# Nanobody design against an ascorbate-specific EIIA protein

Target, the ascorbate-specific PTS system EIIA component from Facklamia hominis: MSSFPIKIRFEDSSTNWQTAIRTASQSLLDENLITENYVDKMIQNVKDLGEYILLAPKIAMPHARPEDGSNTTAISFLKLKQAVPFDSGRLVSLFIVLATKNSEDHLELLAKVAQLIDSSEKIDQLIASKTPKDFLSLCQLFLQEEE

Starting nanobody (VHH): QVQLVESGGGLVQAGGSLRLSCAVSGRTISRVSSGWFRQAPGKEREFVATIRGSDGRTLYADSVKGRFTISRDTAKNMVFLQMNSLKIEDTALYYCAVWRIVGGDDGRSATLEIYWGQGTQVTVSS

Modelled complex:
């Protein structure tokens, strides 16, 4: 059995996409699951490699390599009420930070995230959720879990 | 206790077909997500296919799309992977997995639980 922490944070707005990535990472930083360097590398990767982290409309999935400062595997969500633009003008309302201890775990998490967002209807429901508890209940529904 | 047992691996020539099976106990596959992953020698484990428990919706890695089909038998609590048009690069140890989210009662954090089988070897020869 493997198990990974999931963190959820809601905010009304963010100054810019860089700040959104830092805010999405804060729970992982506070628990020492990732380092400040990991966050800096995620931001740098967006600058260097472009918008390939934009997994679907309204969604970004920033990540870095484990050696950049992650000793754990975890997911952290940030949902913004007011979307923030990336440099291309694409608007993002949901940030999904992946911290992984190895590339194997990264692919596992990617498969699970893909199930959450494999239709515009699911994306819209996640973004429209009003509380972190409602958001998590949607994740449970979309991934199906035993009661 | 959750247990996953894969079977159906073996040696097959390129262009051939195999069907992998995963017998699941301790979880009802209509209540969890299930999937297949693979790991080739010297490579990282990679996603192959997933099937959502509630509605049977599937998702495939680009490298296998159109060649592989995930399916299930909810009465027997089994998950399957039909592999057609096999290529040498499909050679790997294939794992079955099931997962769910637990916790979240406080509305702030939860845990993603994943259970793995021991794997079944698929070897594709030229």
């Amino acid at each position: 059995m493997s198990s990974f922490p999931i963190k959820i944070r809601f905010e009304d707005s963010s100054t810019n996409w860089q700040t959104a990535i830092r805010t999405a990472s804060q729970s992982l930083l506070d628990e020492n699951l990732i380092t400040e360097n990991y966050v800096d590398k995620m931001i740098q990767n967006v600058k260097d490699l472009g918008e390939y982290i934009l997994l679907a409309p309204k969604i970004a999935m920033p990540h870095a390599r484990p050696e950049d400062g992650s000793n754990t595997t975890a997911i952290s969500f940030l949902k913004l009420k007011q979307a923030v633009p990336f440099d291309s003008g694409r608007l993002v309302s949901l940030f999904i930070v992946l911290a992984t201890k190895n590339s194997e775990d990264h692919l596992e998490l990617l498969a699970k995230v893909a199930q959450l967002i494999d239709s515009s209807e699911k994306i819209d429901q996640l973004i429209a959720s009003k509380t972190p508890k409602d958001f998590l209940s949607l994740c449970q529904l979309f991934l199906q879990e035993e009661e | 206790q959750v247990q996953l047992v894969e079977s159906g691996g073996g040696l097959v020539q390129a262009g051939g077909s195999l069907r992998l099976s995963c017998a699941v106990s301790g979880r009802t596959i209509s209540r969890v997500s299930s999937g297949w992953f693979r790991q080739a020698p010297g490579k990282e484990r990679e996603f192959v296919a997933t099937i959502r428990g509630s509605d049977g919706r599937t998702l495939y890695a680009d490298s296998v799309k159109g060649r592989f089909t995930i399916s299930r038998d909810t009465a027997k609590n089994m998950v399957f992977l039909q592999m057609n048009s096999l290529k040498i690069e499909d050679t790997a140890l294939y794992y079955c997995a099931v997962w769910r989210i637990v916790g979240g009662d406080d509305g702030r954090s939860a845990t993603l639980e994943i259970y793995w089988g021991q794997g079944t070897q698929v070897t594709v020869s030229s």

The site combines the target's N-terminal strand, helical surfaces around Lys112 and Leu143, and an acidic tail, Glu145 to Glu147. The binder's CDR3 pairs with the strand through backbone hydrogen bonds, CDR1 meets the tail, and CDR2 and the framework lie against the helices. Numbering is sequential along each chain and follows no antibody scheme.

All structures and binding effects described here are computed, not measured. Each variant is built on and compared with the working design, the best so far.

## 1. Ala110Gly and Ile114Ser

In CDR3, Ala110 rests against target Ile6 and Leu136, and Ile114 against target Phe4 and Lys112.

Computed binding goes up sharply, and this becomes the working design. Both positions give up that packing but keep their backbone bonds to the strand. Ser114 hydrogen-bonds to target Lys112, and binder Arg52 gains a salt bridge to target Asp118. Smaller residues may let the loop settle better, though neither replacement can be credited alone.

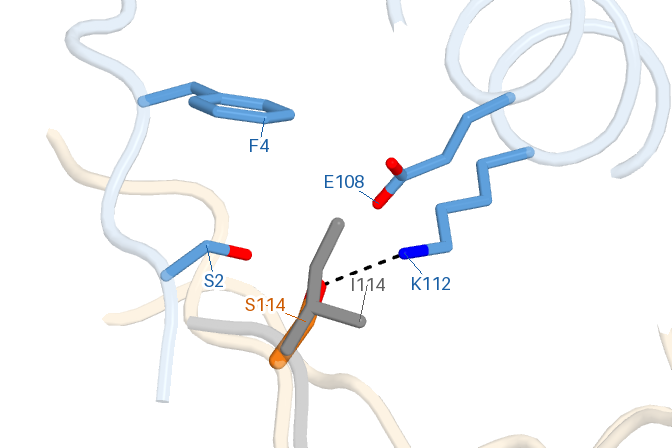
Ile114Ser beside target Ser2, Phe4, Glu108 and Lys112, with the old side chain gray, the new one orange and target residues blue. Throughout, dashed lines are the polar contacts of just the one model drawn; the text counts only contacts that most of the models share.

## 2. Ser114Gly and Tyr115Leu

Binder Ser114 hydrogen-bonds to target Ser2 and Lys112, while its neighbor Tyr115 lies against target Met1.

The variant comes out far behind in the prediction. Leu115 still touches Met1 and Gly114 keeps the backbone bond to Ser2, but the bond to Lys112 disappears. Losing the hydroxyl and making the backbone more flexible plausibly loosens this end of CDR3.

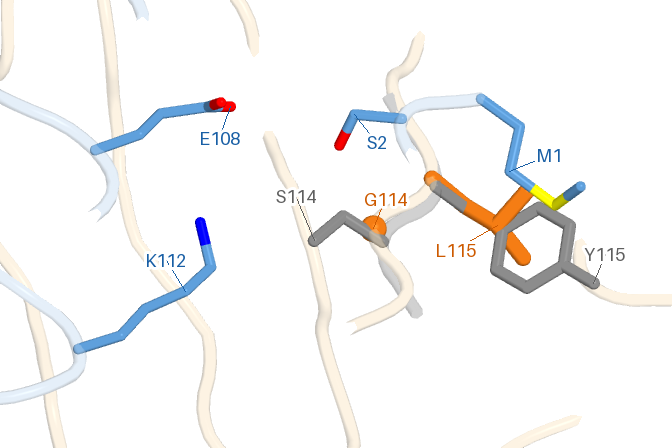
Ser114Gly and Tyr115Leu with target Met1, Ser2, Glu108 and Lys112.

## 3. Arg31Lys and Ile101Leu

Arg31 in CDR1 only grazes the target's tail. Ile101 in CDR3 nestles among target Ile6, Cys139, Gln140 and Leu143.

Computed binding is essentially unchanged, so the working design stays. Lys31 remains peripheral, and Leu101 fills much the same space, exchanging target Cys139 for Leu136. This largely hydrophobic patch appears to accept either aliphatic shape.

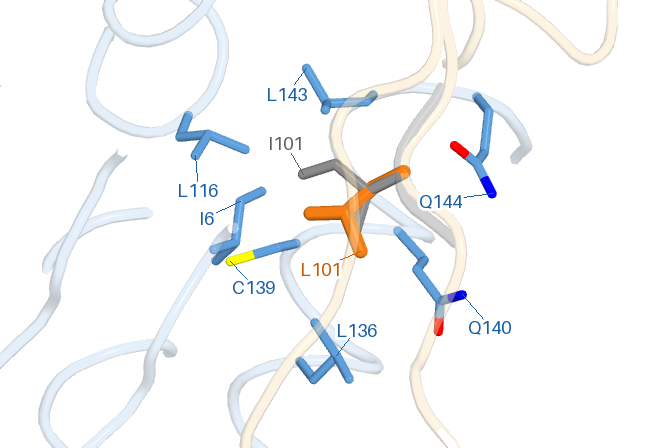
Ile101Leu among target Ile6, Leu136, Cys139, Gln140 and Leu143.

## 4. Arg57Lys and Trp99Phe

Arg57 in CDR2 forms a salt bridge with target Asp118. Trp99 in CDR3 lies across target Lys112 and Gln115 and hydrogen-bonds to the latter.

This is a much poorer predicted binder. Lys57 preserves the salt bridge. Phe99 keeps the packing and reaches target Leu143, but has no ring NH to offer Gln115. The missing indole is the likelier cause, although the two replacements are not separated.

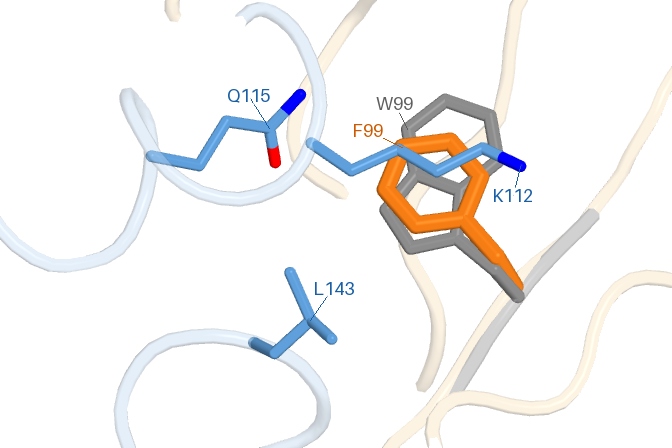
Trp99Phe with target Lys112, Gln115 and Leu143.

## 5. Arg108Trp and Ser114Tyr

In CDR3, Arg108 pairs with the backbone of target Ile8 and touches Pro132. Binder Ser114 bonds to target Ser2 and Lys112.

Computed binding falls steeply, and the model cannot place the binder reliably. No new contacts can be read, but bulky rings at both ends of the paired stretch may obstruct its approach to the strand.

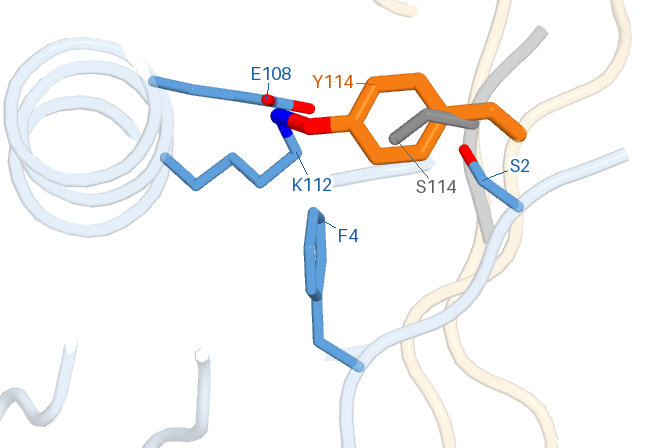
Ser114Tyr with target Ser2, Phe4, Glu108 and Lys112.

## 6. Ser30Asp and Tyr115Ala

Ser30 in CDR1 holds target Glu145 through hydrogen bonds, including one between backbones. Binder Tyr115 touches target Met1.

The variant comes out behind in the prediction. Ala115 still reaches Met1, but Asp30 loses the bonds and puts a negative charge near Glu145. Repulsion from the acidic tail is a reasonable explanation, and losing the tyrosine ring may add to it.

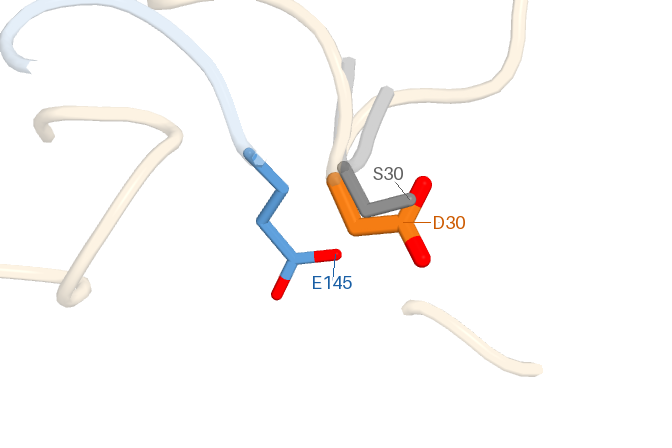
Ser30Asp beside target Glu145.

## 7. Arg31Thr, Arg57Ser and Glu113Leu

Binder Arg31 skims the target's tail, Arg57 forms its salt bridge with target Asp118, and Glu113 in CDR3 touches target Met1.

Computed binding goes up, and all three replacements enter the working design. Thr31 rests against target Glu147, which also gains a salt bridge from binder Arg27. Leu113 meets target Ser3, while Ser57 has no lasting partner. A better fit at the tail or strand may outweigh the lost bridge, especially as binder Arg52 still pairs with Asp118.

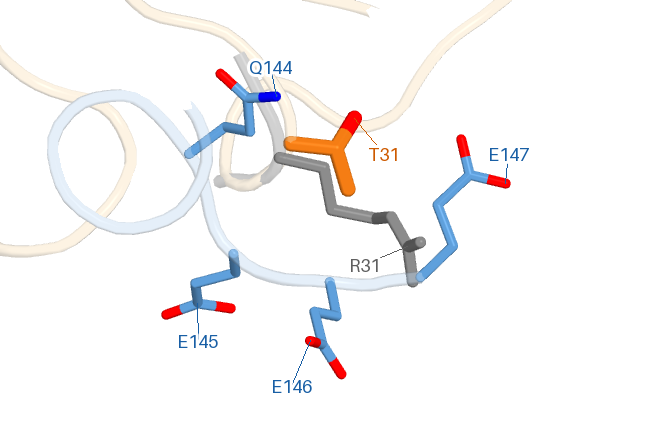
Arg31Thr with target Gln144, Glu145, Glu146 and Glu147.

## 8. Ser54Thr, Gly104Phe and Tyr115Phe

Ser54 in CDR2 hydrogen-bonds to the backbone of target Phe142 and Leu143. In CDR3, Gly104 brushes target Leu136 and Tyr115 contacts target Met1.

Predicted binding drops a long way. Thr54 bonds to target Gln144 instead, and binder Ser30 lets go of target Glu145. Neither phenylalanine finds a new partner. Threonine's extra methyl may disturb a close fit at the base of the tail.

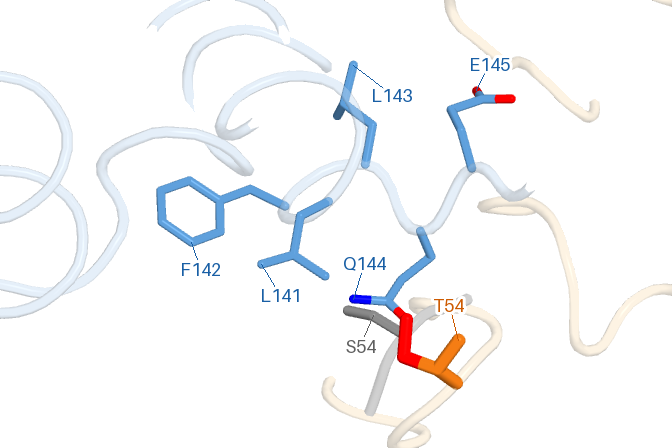
Ser54Thr beside target residues Leu141 through Glu145.

## 9. Arg52Lys, Leu59Pro and Gly110Ser

Arg52 in CDR2 pairs with target Asp118 and bonds to the backbone of target Gln115 and Phe142. Binder Leu59 scarcely reaches target Ala114, and Gly110 pairs with target Ile6.

The result is a far poorer predicted binder. Lys52 and Pro59 make no persistent contact, and Ser110 loses the backbone bond. Lysine keeps the charge but probably cannot reproduce arginine's spread of hydrogen bonds. Proline may also distort CDR2, and serine may crowd the strand.

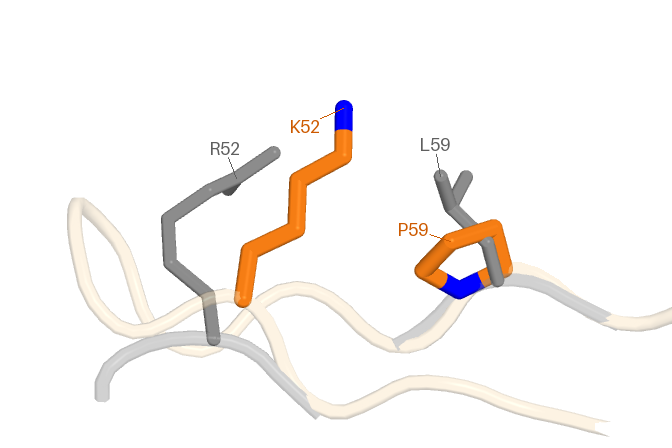
Arg52Lys and Leu59Pro, with the old binder laid onto the new pose and no target residue close enough to draw.

## 10. Thr31Gly and Tyr115Lys

Binder Thr31 sits against target Glu147, and Tyr115 against target Met1.

Computed binding goes down. Gly31 only skirts the tail, Lys115 still touches Met1, and binder Ser33 loses its bond to target Gln115. Glycine may leave CDR1 less settled, or lysine may be a poor substitute for the aromatic ring.

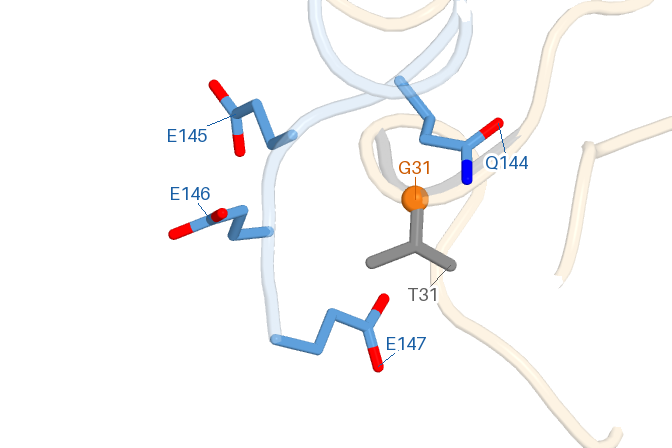
Thr31Gly beside target residues Gln144 through Glu147.

## 11. Ser30Asp and Leu112Thr

Binder Ser30 bonds to target Glu145. Leu112 in CDR3 pairs with the backbone of target Phe4, and its side chain lies against target Phe4 and Lys112.

The prediction puts this variant far behind. The backbone bonds survive, but Asp30 again faces a like charge and Thr112 loses the packing. Threonine seems too short and polar to replace leucine against an aromatic ring and a lysine's hydrocarbon stem.

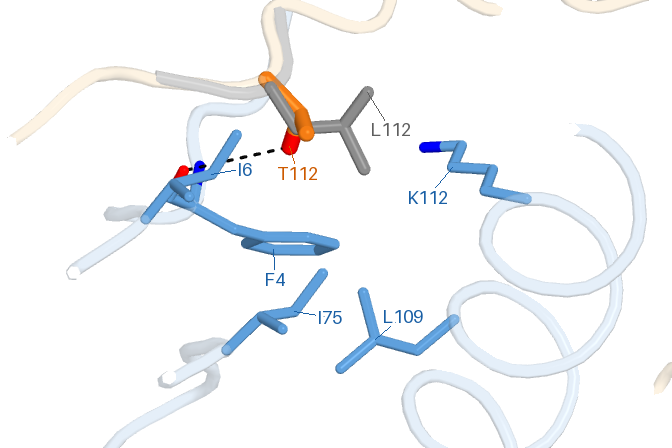
Leu112Thr among target Phe4, Ile6, Ile75, Leu109 and Lys112.

## 12. Trp99Tyr and Leu112Tyr

Binder Trp99 and Leu112 both lean on target Lys112. The former also bonds to target Gln115, and the latter to target Phe4.

Computed binding goes down sharply, with no dependable bound arrangement. Tyrosine may be too bulky at binder position 112 and may misplace the hydrogen-bond donor at 99, but there are no contacts to confirm either idea.

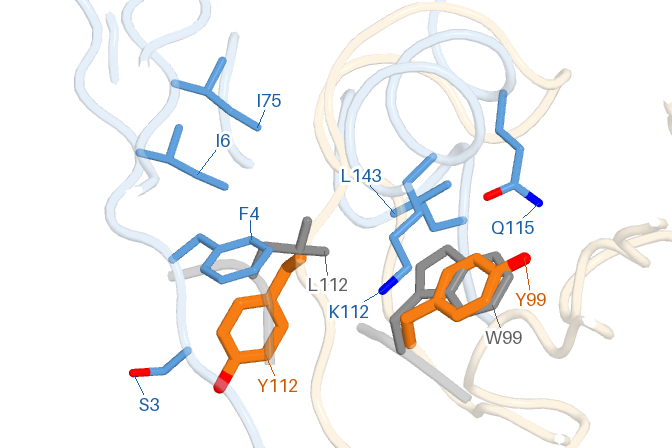
Leu112Tyr and Trp99Tyr laid onto the earlier design's pose, near target Phe4, Ile6, Lys112 and Gln115.

## 13. Thr31Asn, Gly53Ser and Gly103Ala

Binder Thr31 touches target Glu147, Gly53 in CDR2 pairs with the backbone of target Leu143, and Gly103 in CDR3 grazes target Leu136 and Gln140.

This variant is a poorer predicted binder. Ala103 gains packing against Leu136, but Asn31 and Ser53 make only glancing contacts, and the salt bridge from binder Arg27 disappears. A looser hold on the tail and its base probably outweighs the gain.

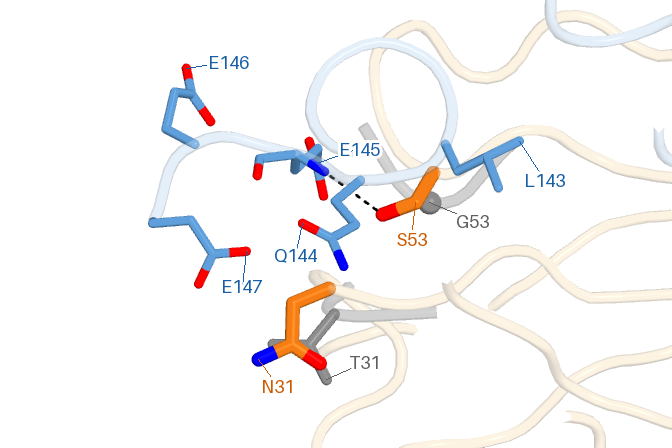
Thr31Asn and Gly53Ser with target residues Leu143 through Glu147.

## 14. Arg52Gln and Gly53Arg

Binder Arg52 pairs with target Asp118 but also sits near the like charge of target Lys122. Gly53 bonds to the backbone of target Leu143.

The pair comes out behind in the prediction. Gln52 hydrogen-bonds to Lys122 and Arg53 forms a salt bridge with target Glu145, but their links to Asp118 and Leu143 are gone. These attractive new pairings apparently do not repay the loss of the original network.

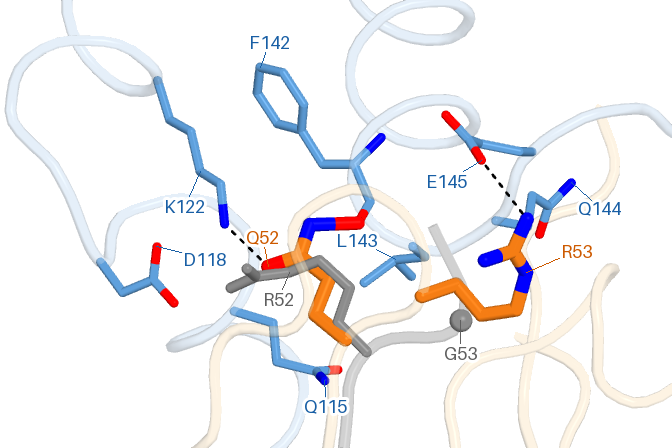
Arg52Gln and Gly53Arg with target Asp118, Lys122, Phe142, Leu143 and Glu145.

## 15. Thr50Ser, Gly110Ile and Leu112Met

Thr50 in CDR2 lightly touches target Gln115. Binder Gly110 and Leu112 pair with target Ile6 and Phe4, respectively.

Computed binding falls by a large margin. Met112 keeps leucine's contacts and Ile110 adds packing against target Ile6 and Leu136, yet the binder shifts and its Arg27 and Ser30 lose their bonds to the tail. Making room for isoleucine may pull distant contacts out of alignment.

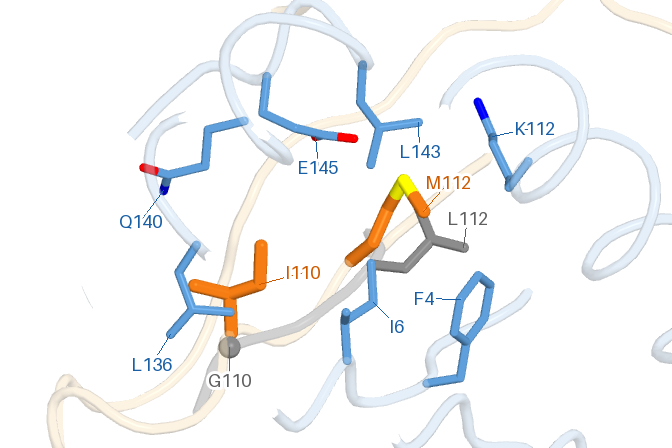
Leu112Met and Gly110Ile with target Phe4, Ile6, Lys112 and Leu136.

## 16. Val32Ile, Trp99Asp and Thr111Tyr

Val32 in CDR1 brushes target Leu143 and Gln144. In CDR3, Trp99 covers target Lys112 and Gln115, and Thr111 touches target Ser3.

The variant lands far behind in the prediction, and its placement on the target is uncertain. Exchanging a broad indole for a small charged group is the most obvious suspect, though the other replacements may contribute.

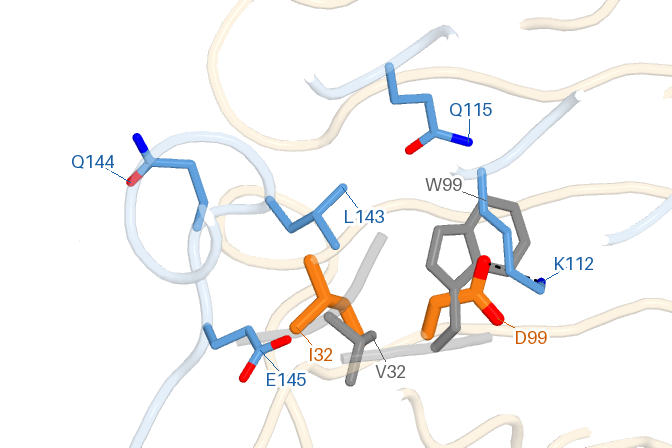
Trp99Asp and Val32Ile with target Lys112, Gln115, Leu143 and Gln144.

## 17. Ser54Gly and Gly103Tyr

Binder Ser54 bonds to the backbone of target Phe142 and Leu143, while Gly103 hardly meets target Leu136 and Gln140.

Predicted binding is much weaker. Tyr103 adds packing and hydrogen bonds to target Ser137 and Gln140. However, Gly54 switches its backbone bond to target Gln144, and CDR1 loses contacts with target Glu145 and Glu147. The serine hydroxyl may help align the tail for CDR1.

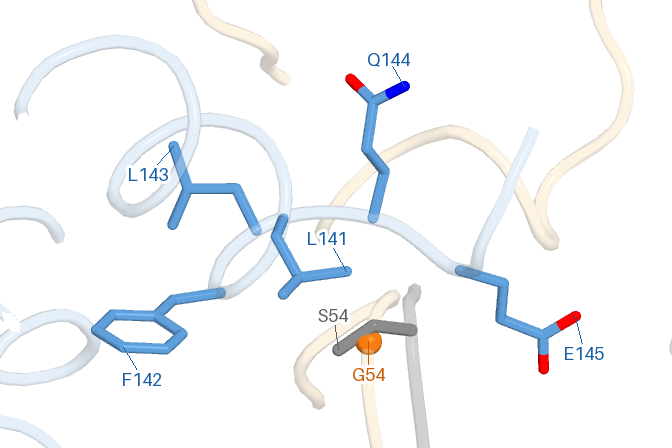
Ser54Gly beside target residues Leu141 through Glu145.

## 18. Ile51Val, Gly110Pro and Leu112Ile

Ile51 in CDR2 has only a marginal contact with target Gln115. Binder Gly110 and Leu112 make backbone bonds to target Ile6 and Phe4.

Computed binding goes down steeply, and no trustworthy complex emerges. Proline lacks a backbone NH and restricts the chain's shape, so it plausibly breaks the strand pairing. Isoleucine's earlier branching may also fit poorly.

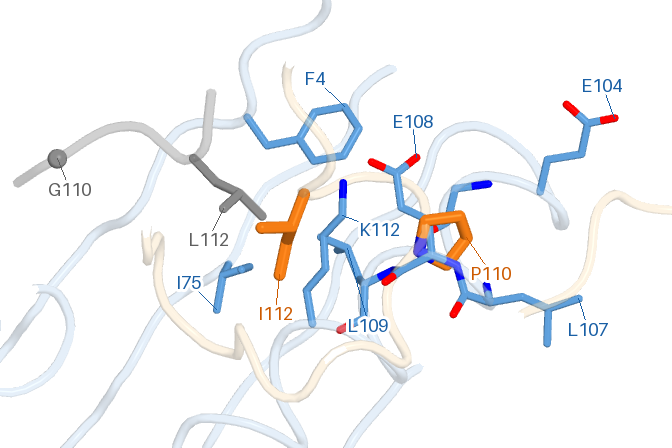
Leu112Ile and Gly110Pro laid onto the earlier design's pose, near target Phe4, Ile75, Leu109 and Lys112.

## What this target wants from a binder

The best predicted binder is variant 7, which carries Arg31Thr, Arg57Ser, Ala110Gly, Glu113Leu and Ile114Ser and comes out far ahead of the start.

Final sequence: QVQLVESGGGLVQAGGSLRLSCAVSGRTISTVSSGWFRQAPGKEREFVATIRGSDGSTLYADSVKGRFTISRDTAKNMVFLQMNSLKIEDTALYYCAVWRIVGGDDGRSGTLLSYWGQGTQVTVSS

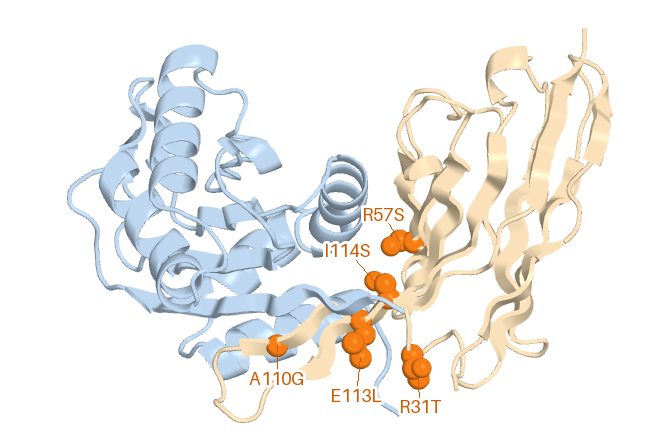
The final complex, with the target pale blue, the binder pale orange and side chains that differ from the start as orange spheres.

Every variant combines replacements, so preferences at single positions are inferences. Along the target's N-terminal strand, the predictions favor uninterrupted backbone pairing by CDR3, with glycine at binder position 110, leucine at 112 against target Phe4, and a small hydroxyl side chain at 114 for target Lys112. Every variant that replaces binder Tyr115 falls behind, although the retained contact with target Met1 does not explain why.

On the helices, the predictions favor binder Trp99 for combined packing and hydrogen bonding, isoleucine or leucine at 101, and Arg52 to link target Asp118 with nearby backbone. Toward the acidic tail, they favor binder Gly53 and Ser54, small hydroxyl residues at 30 and 31, and a positive charge at 27.

The predictions argue against negative charge beside the tail, bulk or proline at binder position 110, and new local contacts gained at the expense of the hydrogen bonds that hold the strand and tail.